# Reading a minibinder's interface with DNA polymerase III subunit chi

The target is the chi subunit of DNA polymerase III from Endozoicomonas.

Target sequence: MSRVTFYLLQQQSAQAVKQFACRLTDKAWRNGMPVHIHTDNDIQCETLDRLLWEWREDSFLPHQIITSKTSGAPVTLGIEKPESLHDNTLLINLSSRIPDFYKHFVRTCEIVDQSPGPVEVLRDKFRAYIADGIQPETHRIQIAG

Starting design: PDPEAEFAALYRRVNRRAGGRPLDPSDPEFRELARLSRSARVRRAWFRLDPEGFRRNGDAFAALRRQ

Predicted complex (target, then binder):
């Protein structure tokens, strides 16, 4: 059964959202879970791709933006449904929308900062998940400086 | 000097000596590979150059950085 988790960052920072996405990805990968990161557009996707190399000096996390050719990397990024998925793949959703393919993933992670726009999107998503028969989990995250 | 080009040349020599096995920490050029791989630009270039070798060795290199 697919699960949904909301991570509520206790600050107003789009950069903190991206940094936390890298932390989640790294944790999942180290625990043997493949990860797919879903974004709204190619610019966001490329930004995350670069950040996964740069966010820590010890990041040896293999990752690849999905194109027409799949390399089998344990972490993928994209704006469309991946062609193939391992059963235990984690979805990190950085899009403003819920992808209609989210139920194919073992868990969907929504990461939200306290900025007004993202908070409104959060409420819409939470209601949409409930309407789709999912009871989301919520975690408050304190980002240390 | 270009750290990506330096890494690529060094990696090809060390990887050839490893013969498809994980890189040997006792190889005299291993420590310089580890040093150069501190750069995100080098790590990205490594993955593009040899994805299989990167996956084979990345965990060990990451573990060295965390100790």
């Amino acid at each position: 059964m697919s699960r949904v988790t909301f991570y509520l960052l206790q600050q107003q920072s789009a950069q903190a959202v991206k940094q936390f996405a890298c932390r989640l990805t790294d944790k999942a990968w180290r625990n043997g879970m493949p990860v797919h990161i879903h974004t709204d557009n190619d610019i966001q996707c490329e930004t995350l791709d670069r950040l996964l190399w740069e966010w820590r000096e010890d990041s040896f996390l293999p990752h690849q933006i999905i194109t027409s050719k799949t390399s089998g990397a344990p972490v993928t990024l994209g704006i469309e449904k991946p062609e193939s998925l391992h059963d235990n793949t984690l979805l990190i959703n950085l899009s403003s929308r819920i992808p209609d393919f989210y139920k194919h993933f073992v868990r969907t992670c929504e990461i939200v900062d306290q900025s007004p726009g993202p908070v409104e999107v959060l409420r819409d998503k939470f209601r949409a998940y409930i309407a789709d028969g999912i009871q989301p989990e919520t975690h408050r995250i304190q980002i240390a400086g | 000097p270009d750290p990506e080009a330096e890494f690529a040349a060094l990696y090809r020599r060390v990887n050839r000596r490893a013969g498809g096995r994980p890189l040997d920490p006792s190889d005299p050029e291993f420590r310089e590979l580890a040093r150069l791989s501190r750069s995100a630009r080098v790590r990205r270039a490594w993955f593009r150059l040899d994805p299989e070798g990167f996956r084979r060795n990345g965990d060990a290199f990451a573990a060295l950085r965390r100790q």

This 67-residue minibinder sets its third and fourth helices against the target's helical Trp53 and Glu54 and the following loop, which carries Glu57, Asp58, Ser59, Phe60 and Pro62. Every structure and effect on binding here comes from computation, not experiment.

All mutations are in the binder. Each mutant is compared with the parent sequence, the best design so far.

## Mutant 1

Q: Binder Asp59 has no steady contact, Ala62 touches target Phe60, and Arg65 pairs with target Glu57. Are aspartate 59 to leucine, alanine 62 to tyrosine and arginine 65 to methionine likely to strengthen binding?

A: No, they probably weaken it. The mutant has no reliable placement. Crowding by tyrosine or the lost salt bridge could be responsible.

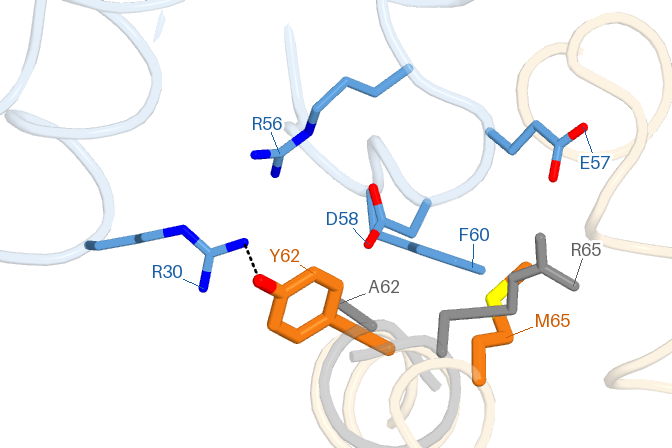
Alanine 62 to tyrosine and arginine 65 to methionine near target Glu57, Asp58 and Phe60, with old side chains gray, new ones orange and target residues blue. Here and below, any dashes link polar atoms that lie close in one sampled model; only those that persist from model to model count as bonds in the text.

## Mutant 2

Q: Binder Ser37 and Phe61 both touch target Phe60. Would serine 37 to aspartate, aspartate 59 to glutamine and phenylalanine 61 to histidine make the binder better?

A: Probably not; it looks worse, and its position becomes uncertain. More polar neighbors may suit the target's nonpolar ring poorly.

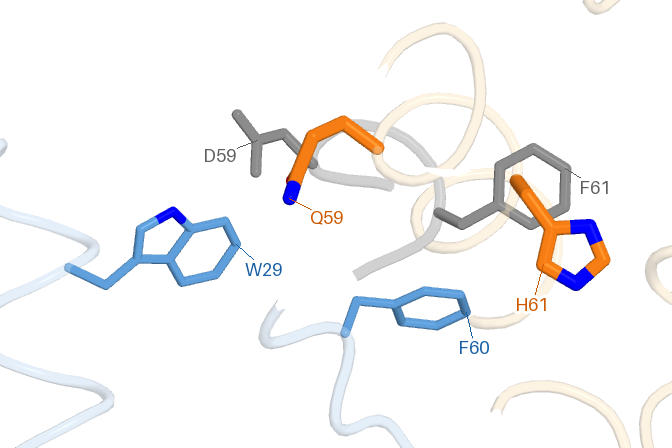
Aspartate 59 to glutamine and phenylalanine 61 to histidine, with target Trp29 and Phe60.

## Mutant 3

Q: Binder Arg43 hydrogen-bonds to the target backbone at Trp53, Glu57 and Ser59, while Arg55 touches target Pro62. Up, down, or flat: predicted binding after arginine 43 to lysine, arginine 55 to threonine and alanine 62 to arginine?

A: Flat. Lys43 keeps the bonds to Trp53 and Ser59, and Thr55 still reaches Pro62. Arg62 trades target Phe60 for Asp58 and the like-charged Arg30, so gains and losses may cancel.

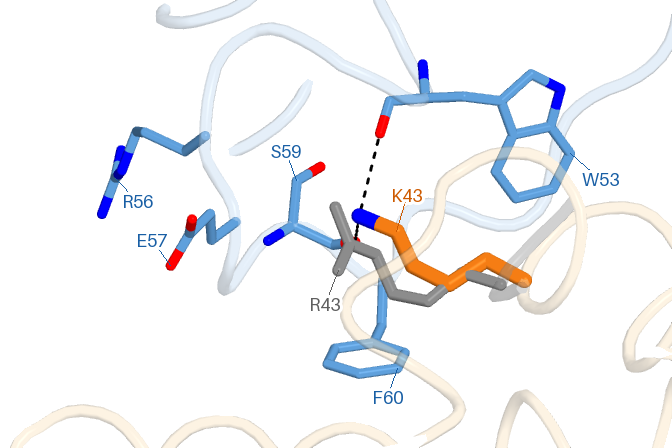
Arginine 43 to lysine beside target Trp53, Glu57, Ser59 and Phe60.

## Mutant 4

Q: Binder Phe47 and Phe54 lie against target Trp53 and Pro62, with Phe54 also meeting Phe60. Are phenylalanine 47 to lysine and phenylalanine 54 to tryptophan likely to strengthen binding?

A: No, they probably weaken it greatly. No dependable complex emerges. Added charge or bulk may disrupt this hydrophobic cluster.

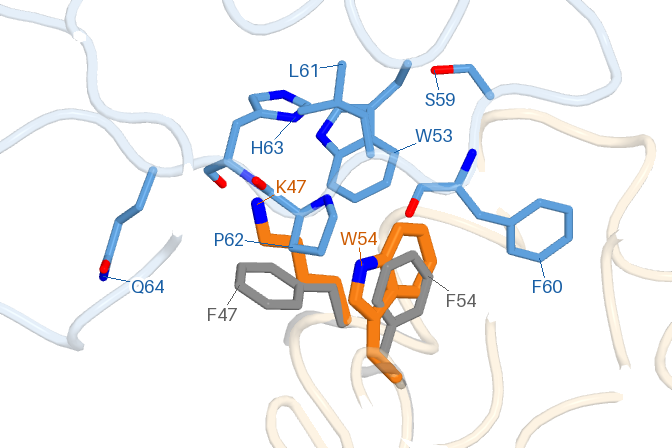
Phenylalanine 47 to lysine and phenylalanine 54 to tryptophan, overlaid on the parent's pose near target Trp53, Phe60 and Pro62.

## Mutant 5

Q: Binder Phe54, Arg55 and Phe61 together cover target Phe60 and Pro62. Would phenylalanine 54 to valine, arginine 55 to tyrosine and phenylalanine 61 to valine make the binder better?

A: Probably not; it looks far worse and lacks a settled position. Valine is hydrophobic, but perhaps too short to replace these rings.

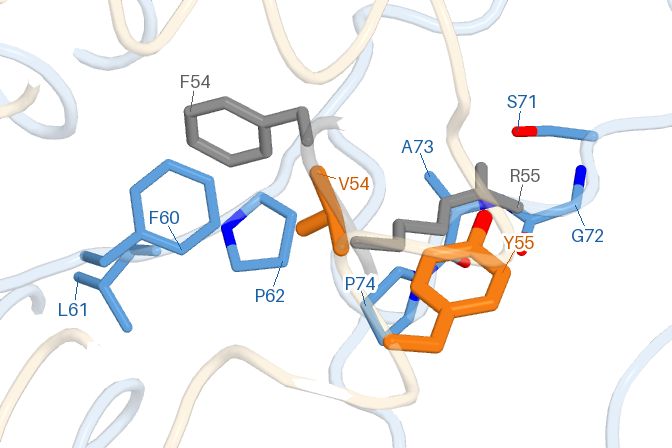
Arginine 55 to tyrosine and phenylalanine 54 to valine near target Phe60, Pro62 and Ala73.

## Mutant 6

Q: Binder Arg43 holds the target backbone, while Arg65 and Arg66 pair with target Glu57 and Asp58. Up, down, or flat: predicted binding after arginine 43 to isoleucine, arginine 65 to histidine and arginine 66 to lysine?

A: Down, sharply, with no trustworthy pose. Isoleucine's side chain cannot donate hydrogen bonds, a plausible cause, though the other mutations may contribute.

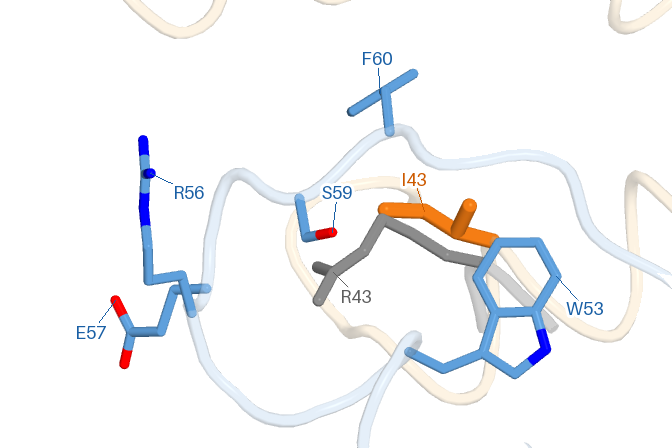
Arginine 43 to isoleucine beside target Trp53, Glu57, Ser59 and Phe60.

## Mutant 7

Q: Binder Ser37 touches target Phe60, and Arg44 rests on target Trp53. Are serine 37 to threonine and arginine 44 to asparagine likely to strengthen binding?

A: No, probably neutral. Both replacements keep their partners, suggesting position 44 needs no charge. Binder Phe47 gains target Ala73, while Arg43 loses its bond to target Glu57 and Arg55 leaves Pro62.

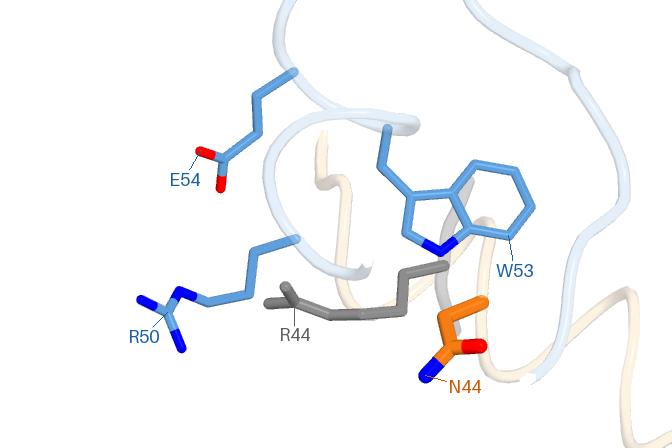
Arginine 44 to asparagine near target Arg50, Trp53 and Glu54.

## Mutant 8

Q: Binder Ala40 sits against target Trp53 and Glu54, and Gly58 grazes target Phe60. Would alanine 40 to tyrosine and glycine 58 to aspartate make the binder better?

A: Probably not; it looks far worse and cannot be placed with confidence. Either site may lack room, and aspartate brings charge toward a nonpolar ring.

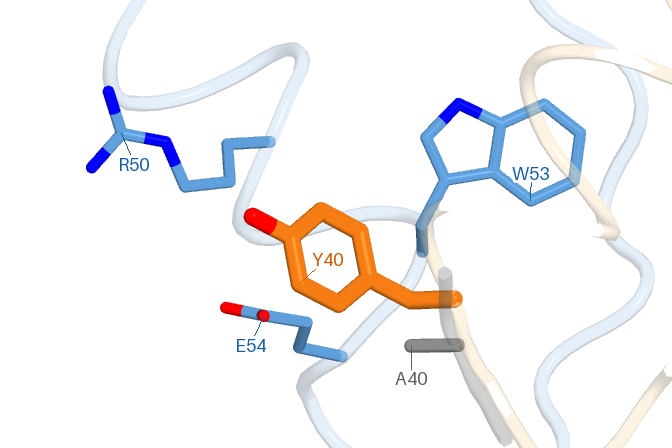
Alanine 40 to tyrosine near target Arg50, Trp53 and Glu54.

## Mutant 9

Q: Binder Ala40 meets target Trp53 and Glu54, while Arg65 pairs with target Glu57 and touches Asp58. Up, down, or flat: predicted binding after alanine 40 to proline and arginine 65 to isoleucine?

A: Up, by a lot, and this becomes the parent sequence. Pro40 keeps alanine's contacts and may steady the start of the third helix. Ile65 touches target Glu57, Asp58 and now Phe60, while binder Arg38 takes over the salt bridge. The hydrophobic cover seems to grow without sacrificing the charge pair, though neither mutation is tested alone.

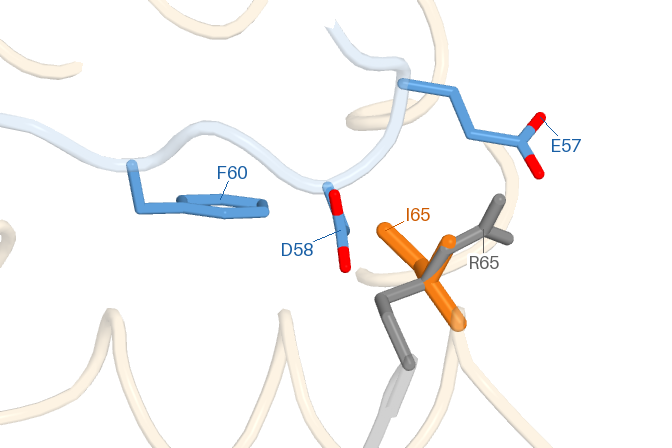
Arginine 65 to isoleucine beside target Glu57, Asp58 and Phe60.

## Mutant 10

Q: Binder Ser37 borders target Phe60, and Phe47 lies against target Trp53 and Pro62. Are serine 37 to leucine and phenylalanine 47 to tyrosine likely to strengthen binding?

A: Yes, likely, and both are carried forward. The partners stay the same, so contacts alone do not explain the gain. Leucine may bury Phe60 more fully, while tyrosine preserves an aromatic ring.

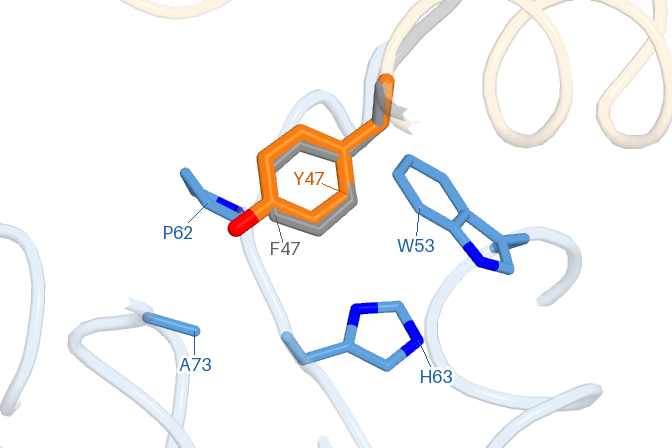
Phenylalanine 47 to tyrosine near target Trp53, Pro62, His63 and Ala73.

## Mutant 11

Q: Binder Arg44 touches target Trp53, and Phe54 spans target Trp53, Phe60 and Pro62. Would arginine 44 to leucine and phenylalanine 54 to valine make the binder better?

A: Probably not; it looks far worse, with no convincing fit. Position 44 tolerates asparagine, and Val54 also appears in mutant 5, so suspicion falls on the missing ring.

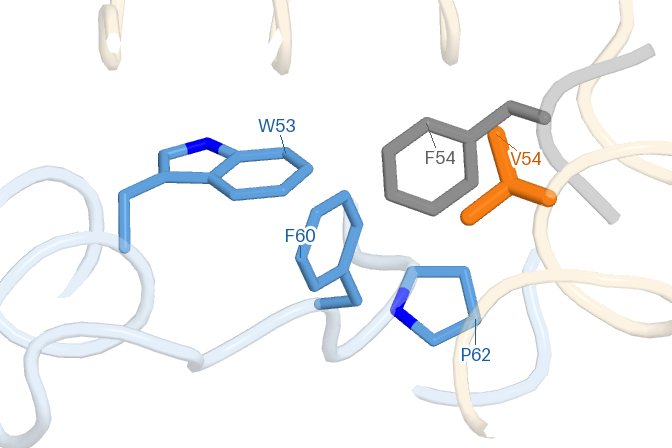
Phenylalanine 54 to valine beside target Trp53, Phe60 and Pro62.

## Mutant 12

Q: Binder Ser39, in a loop, has no steady contact, and Trp46 leans on target Phe60. Up, down, or flat: predicted binding after serine 39 to arginine and tryptophan 46 to phenylalanine?

A: Flat. Arg39 finds no partner, and Phe46 only brushes Phe60, suggesting that some of tryptophan's contact is dispensable.

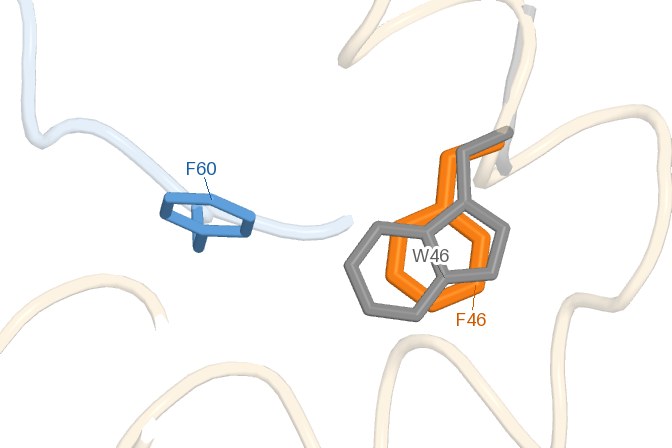
Tryptophan 46 to phenylalanine beside target Phe60.

## Mutant 13

Q: Binder Phe54 and Ile65 both reach target Phe60, and Arg66 pairs with target Asp58. Are phenylalanine 54 to tyrosine, isoleucine 65 to arginine and arginine 66 to lysine likely to strengthen binding?

A: No, they probably weaken it severely, leaving the pose in doubt. Tyrosine may bury an unpaired hydroxyl, and Arg65 reverses part of an earlier gain's chemistry, so the cause is unresolved.

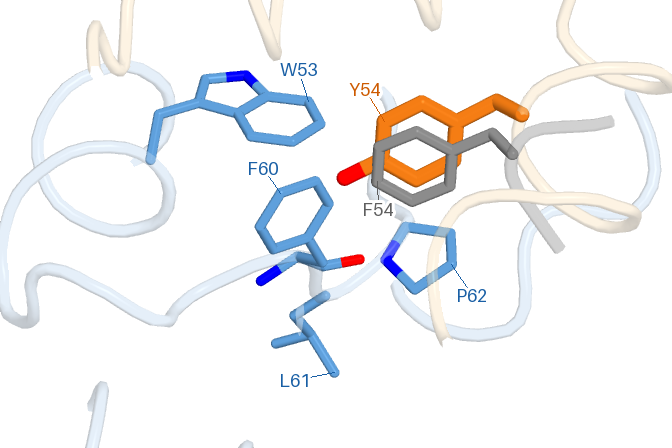
Phenylalanine 54 to tyrosine near target Trp53, Phe60 and Pro62.

## Mutant 14

Q: Binder Asn15, in the first helix, and Ser39 make no lasting target contact. Would asparagine 15 to glutamate and serine 39 to arginine make the binder better?

A: Probably not; it looks unchanged. Neither new charge engages the target, which likely explains the indifference.

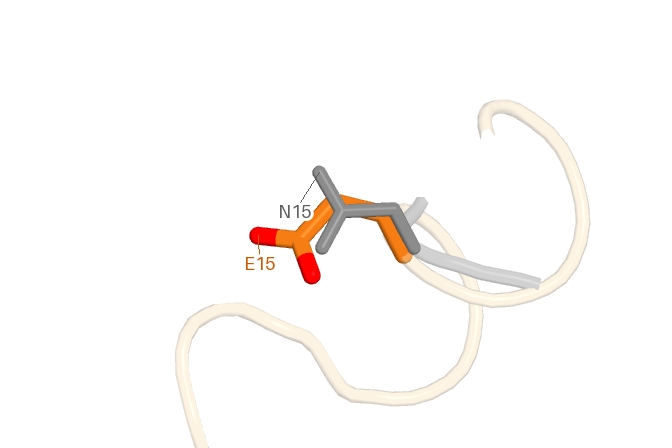
Asparagine 15 to glutamate, with no target residue close enough to draw.

## Mutant 15

Q: Binder Leu37 touches target Phe60, Gly58 skims it, and Pro40 meets target Trp53 and Glu54. Up, down, or flat: predicted binding after leucine 37 to tyrosine, proline 40 to methionine and glycine 58 to glutamine?

A: Down, steeply, with no clear docking position. Each side chain grows, and as in mutant 8, positions 40 and 58 may be crowded.

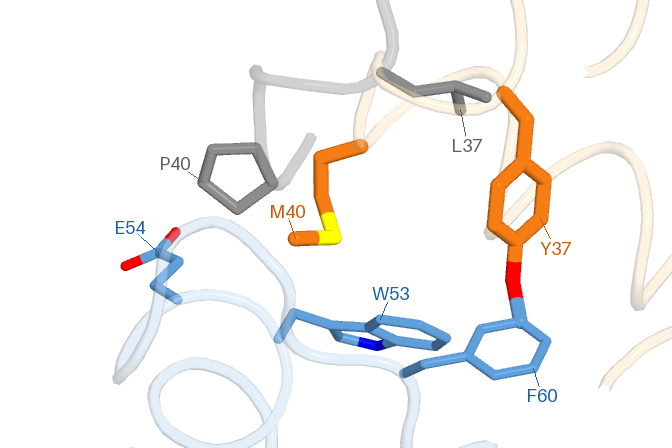
Proline 40 to methionine and leucine 37 to tyrosine near target Trp53, Glu54 and Phe60.

## Mutant 16

Q: Binder Pro3 and Ser39 have no steady target contacts, and Gly58 just reaches target Phe60. Are proline 3 to tyrosine, serine 39 to arginine and glycine 58 to alanine likely to strengthen binding?

A: Yes, likely, and all three join the parent sequence. Ala58 now rests against Phe60, while Tyr3 and Arg39 find no partners. Though not isolated, alanine is the likeliest contributor: its methyl may fill a gap too small for aspartate or glutamine, and it favors helices.

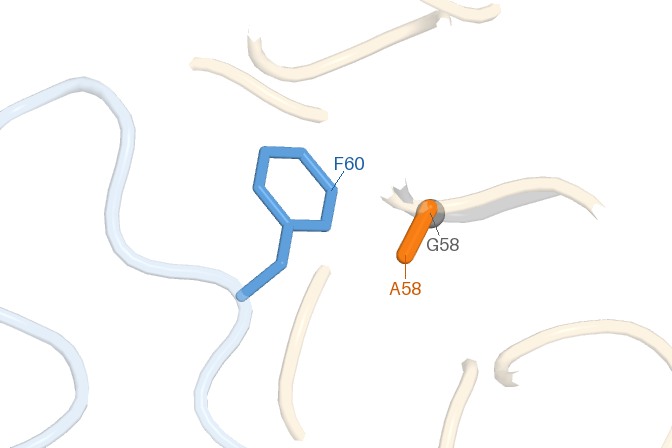
Glycine 58 to alanine beside target Phe60.

## Mutant 17

Q: Binder Phe61 touches target Phe60, and Arg66 pairs with target Asp58 near the like-charged Arg30. Would phenylalanine 61 to leucine and arginine 66 to histidine make the binder better?

A: Probably not; it looks worse. Leu61 loses Phe60, His66 touches target Glu57 without a salt bridge, and binder Arg43 loses a bond to target Arg56's backbone. These losses apparently outweigh any relief from repulsion.

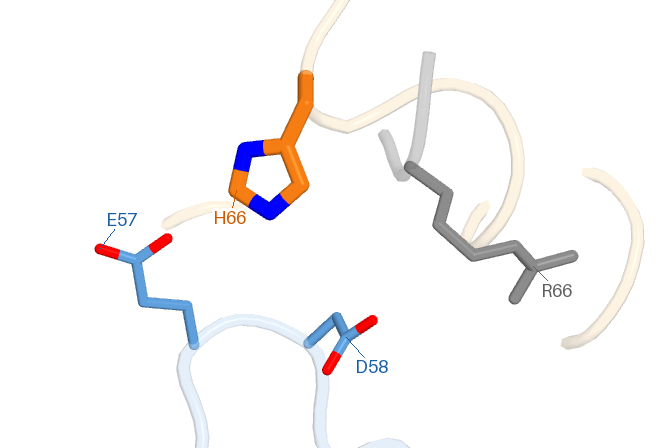
Arginine 66 to histidine near target Glu57 and Asp58, with the old binder overlaid on the new pose.

## Mutant 18

Q: Binder Arg43 bonds to the target backbone, and Ile65 touches target Glu57, Asp58 and Phe60. Up, down, or flat: predicted binding after arginine 43 to lysine and isoleucine 65 to lysine?

A: Down. Lys43 keeps arginine's partners, but Lys65 loses Phe60 and forms no salt bridge. Since mutant 3 tolerates Lys43, position 65 is the likelier cause.

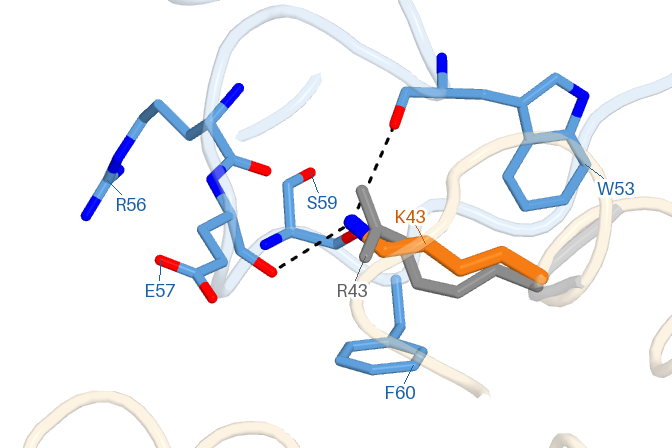
Arginine 43 to lysine beside target Trp53, Arg56, Glu57, Ser59 and Phe60.

## What this target wants

Mutant 16 is the best design overall, with a confidently modelled interface and a far better predicted result than the start. It carries Tyr3, Leu37, Arg39, Pro40, Tyr47, Ala58 and Ile65.

Final design: PDYEAEFAALYRRVNRRAGGRPLDPSDPEFRELARLLRRPRVRRAWYRLDPEGFRRNADAFAALIRQ

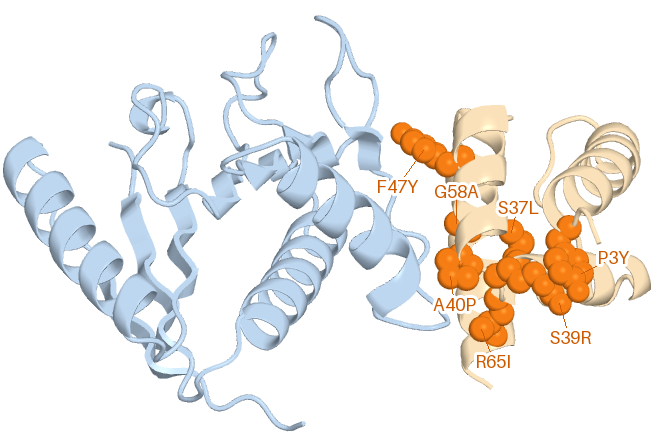
The final complex, with the target pale blue, the binder pale orange and side chains that differ from the start as orange spheres.

The predictions favor a close hydrophobic fit around target Phe60, built from binder Leu37, Trp46, Phe54, Ala58, Phe61, Ala62 and Ile65. Against target Trp53 and Pro62, they favor an aromatic ring at 47 and phenylalanine at 54. Position 40, beside target Trp53 and Glu54, appears to need a compact residue such as proline.

For polar contacts, they favor a long, positive hydrogen-bond donor at binder position 43 to hold the target backbone, with Arg38 and Arg66 pairing with target Glu57 and Asp58.

They disfavor replacing binder Phe54 or Phe61, adding bulk at 40 or 58, and placing charge at 47 or 65. These warnings are inferences, since every mutant combines several mutations.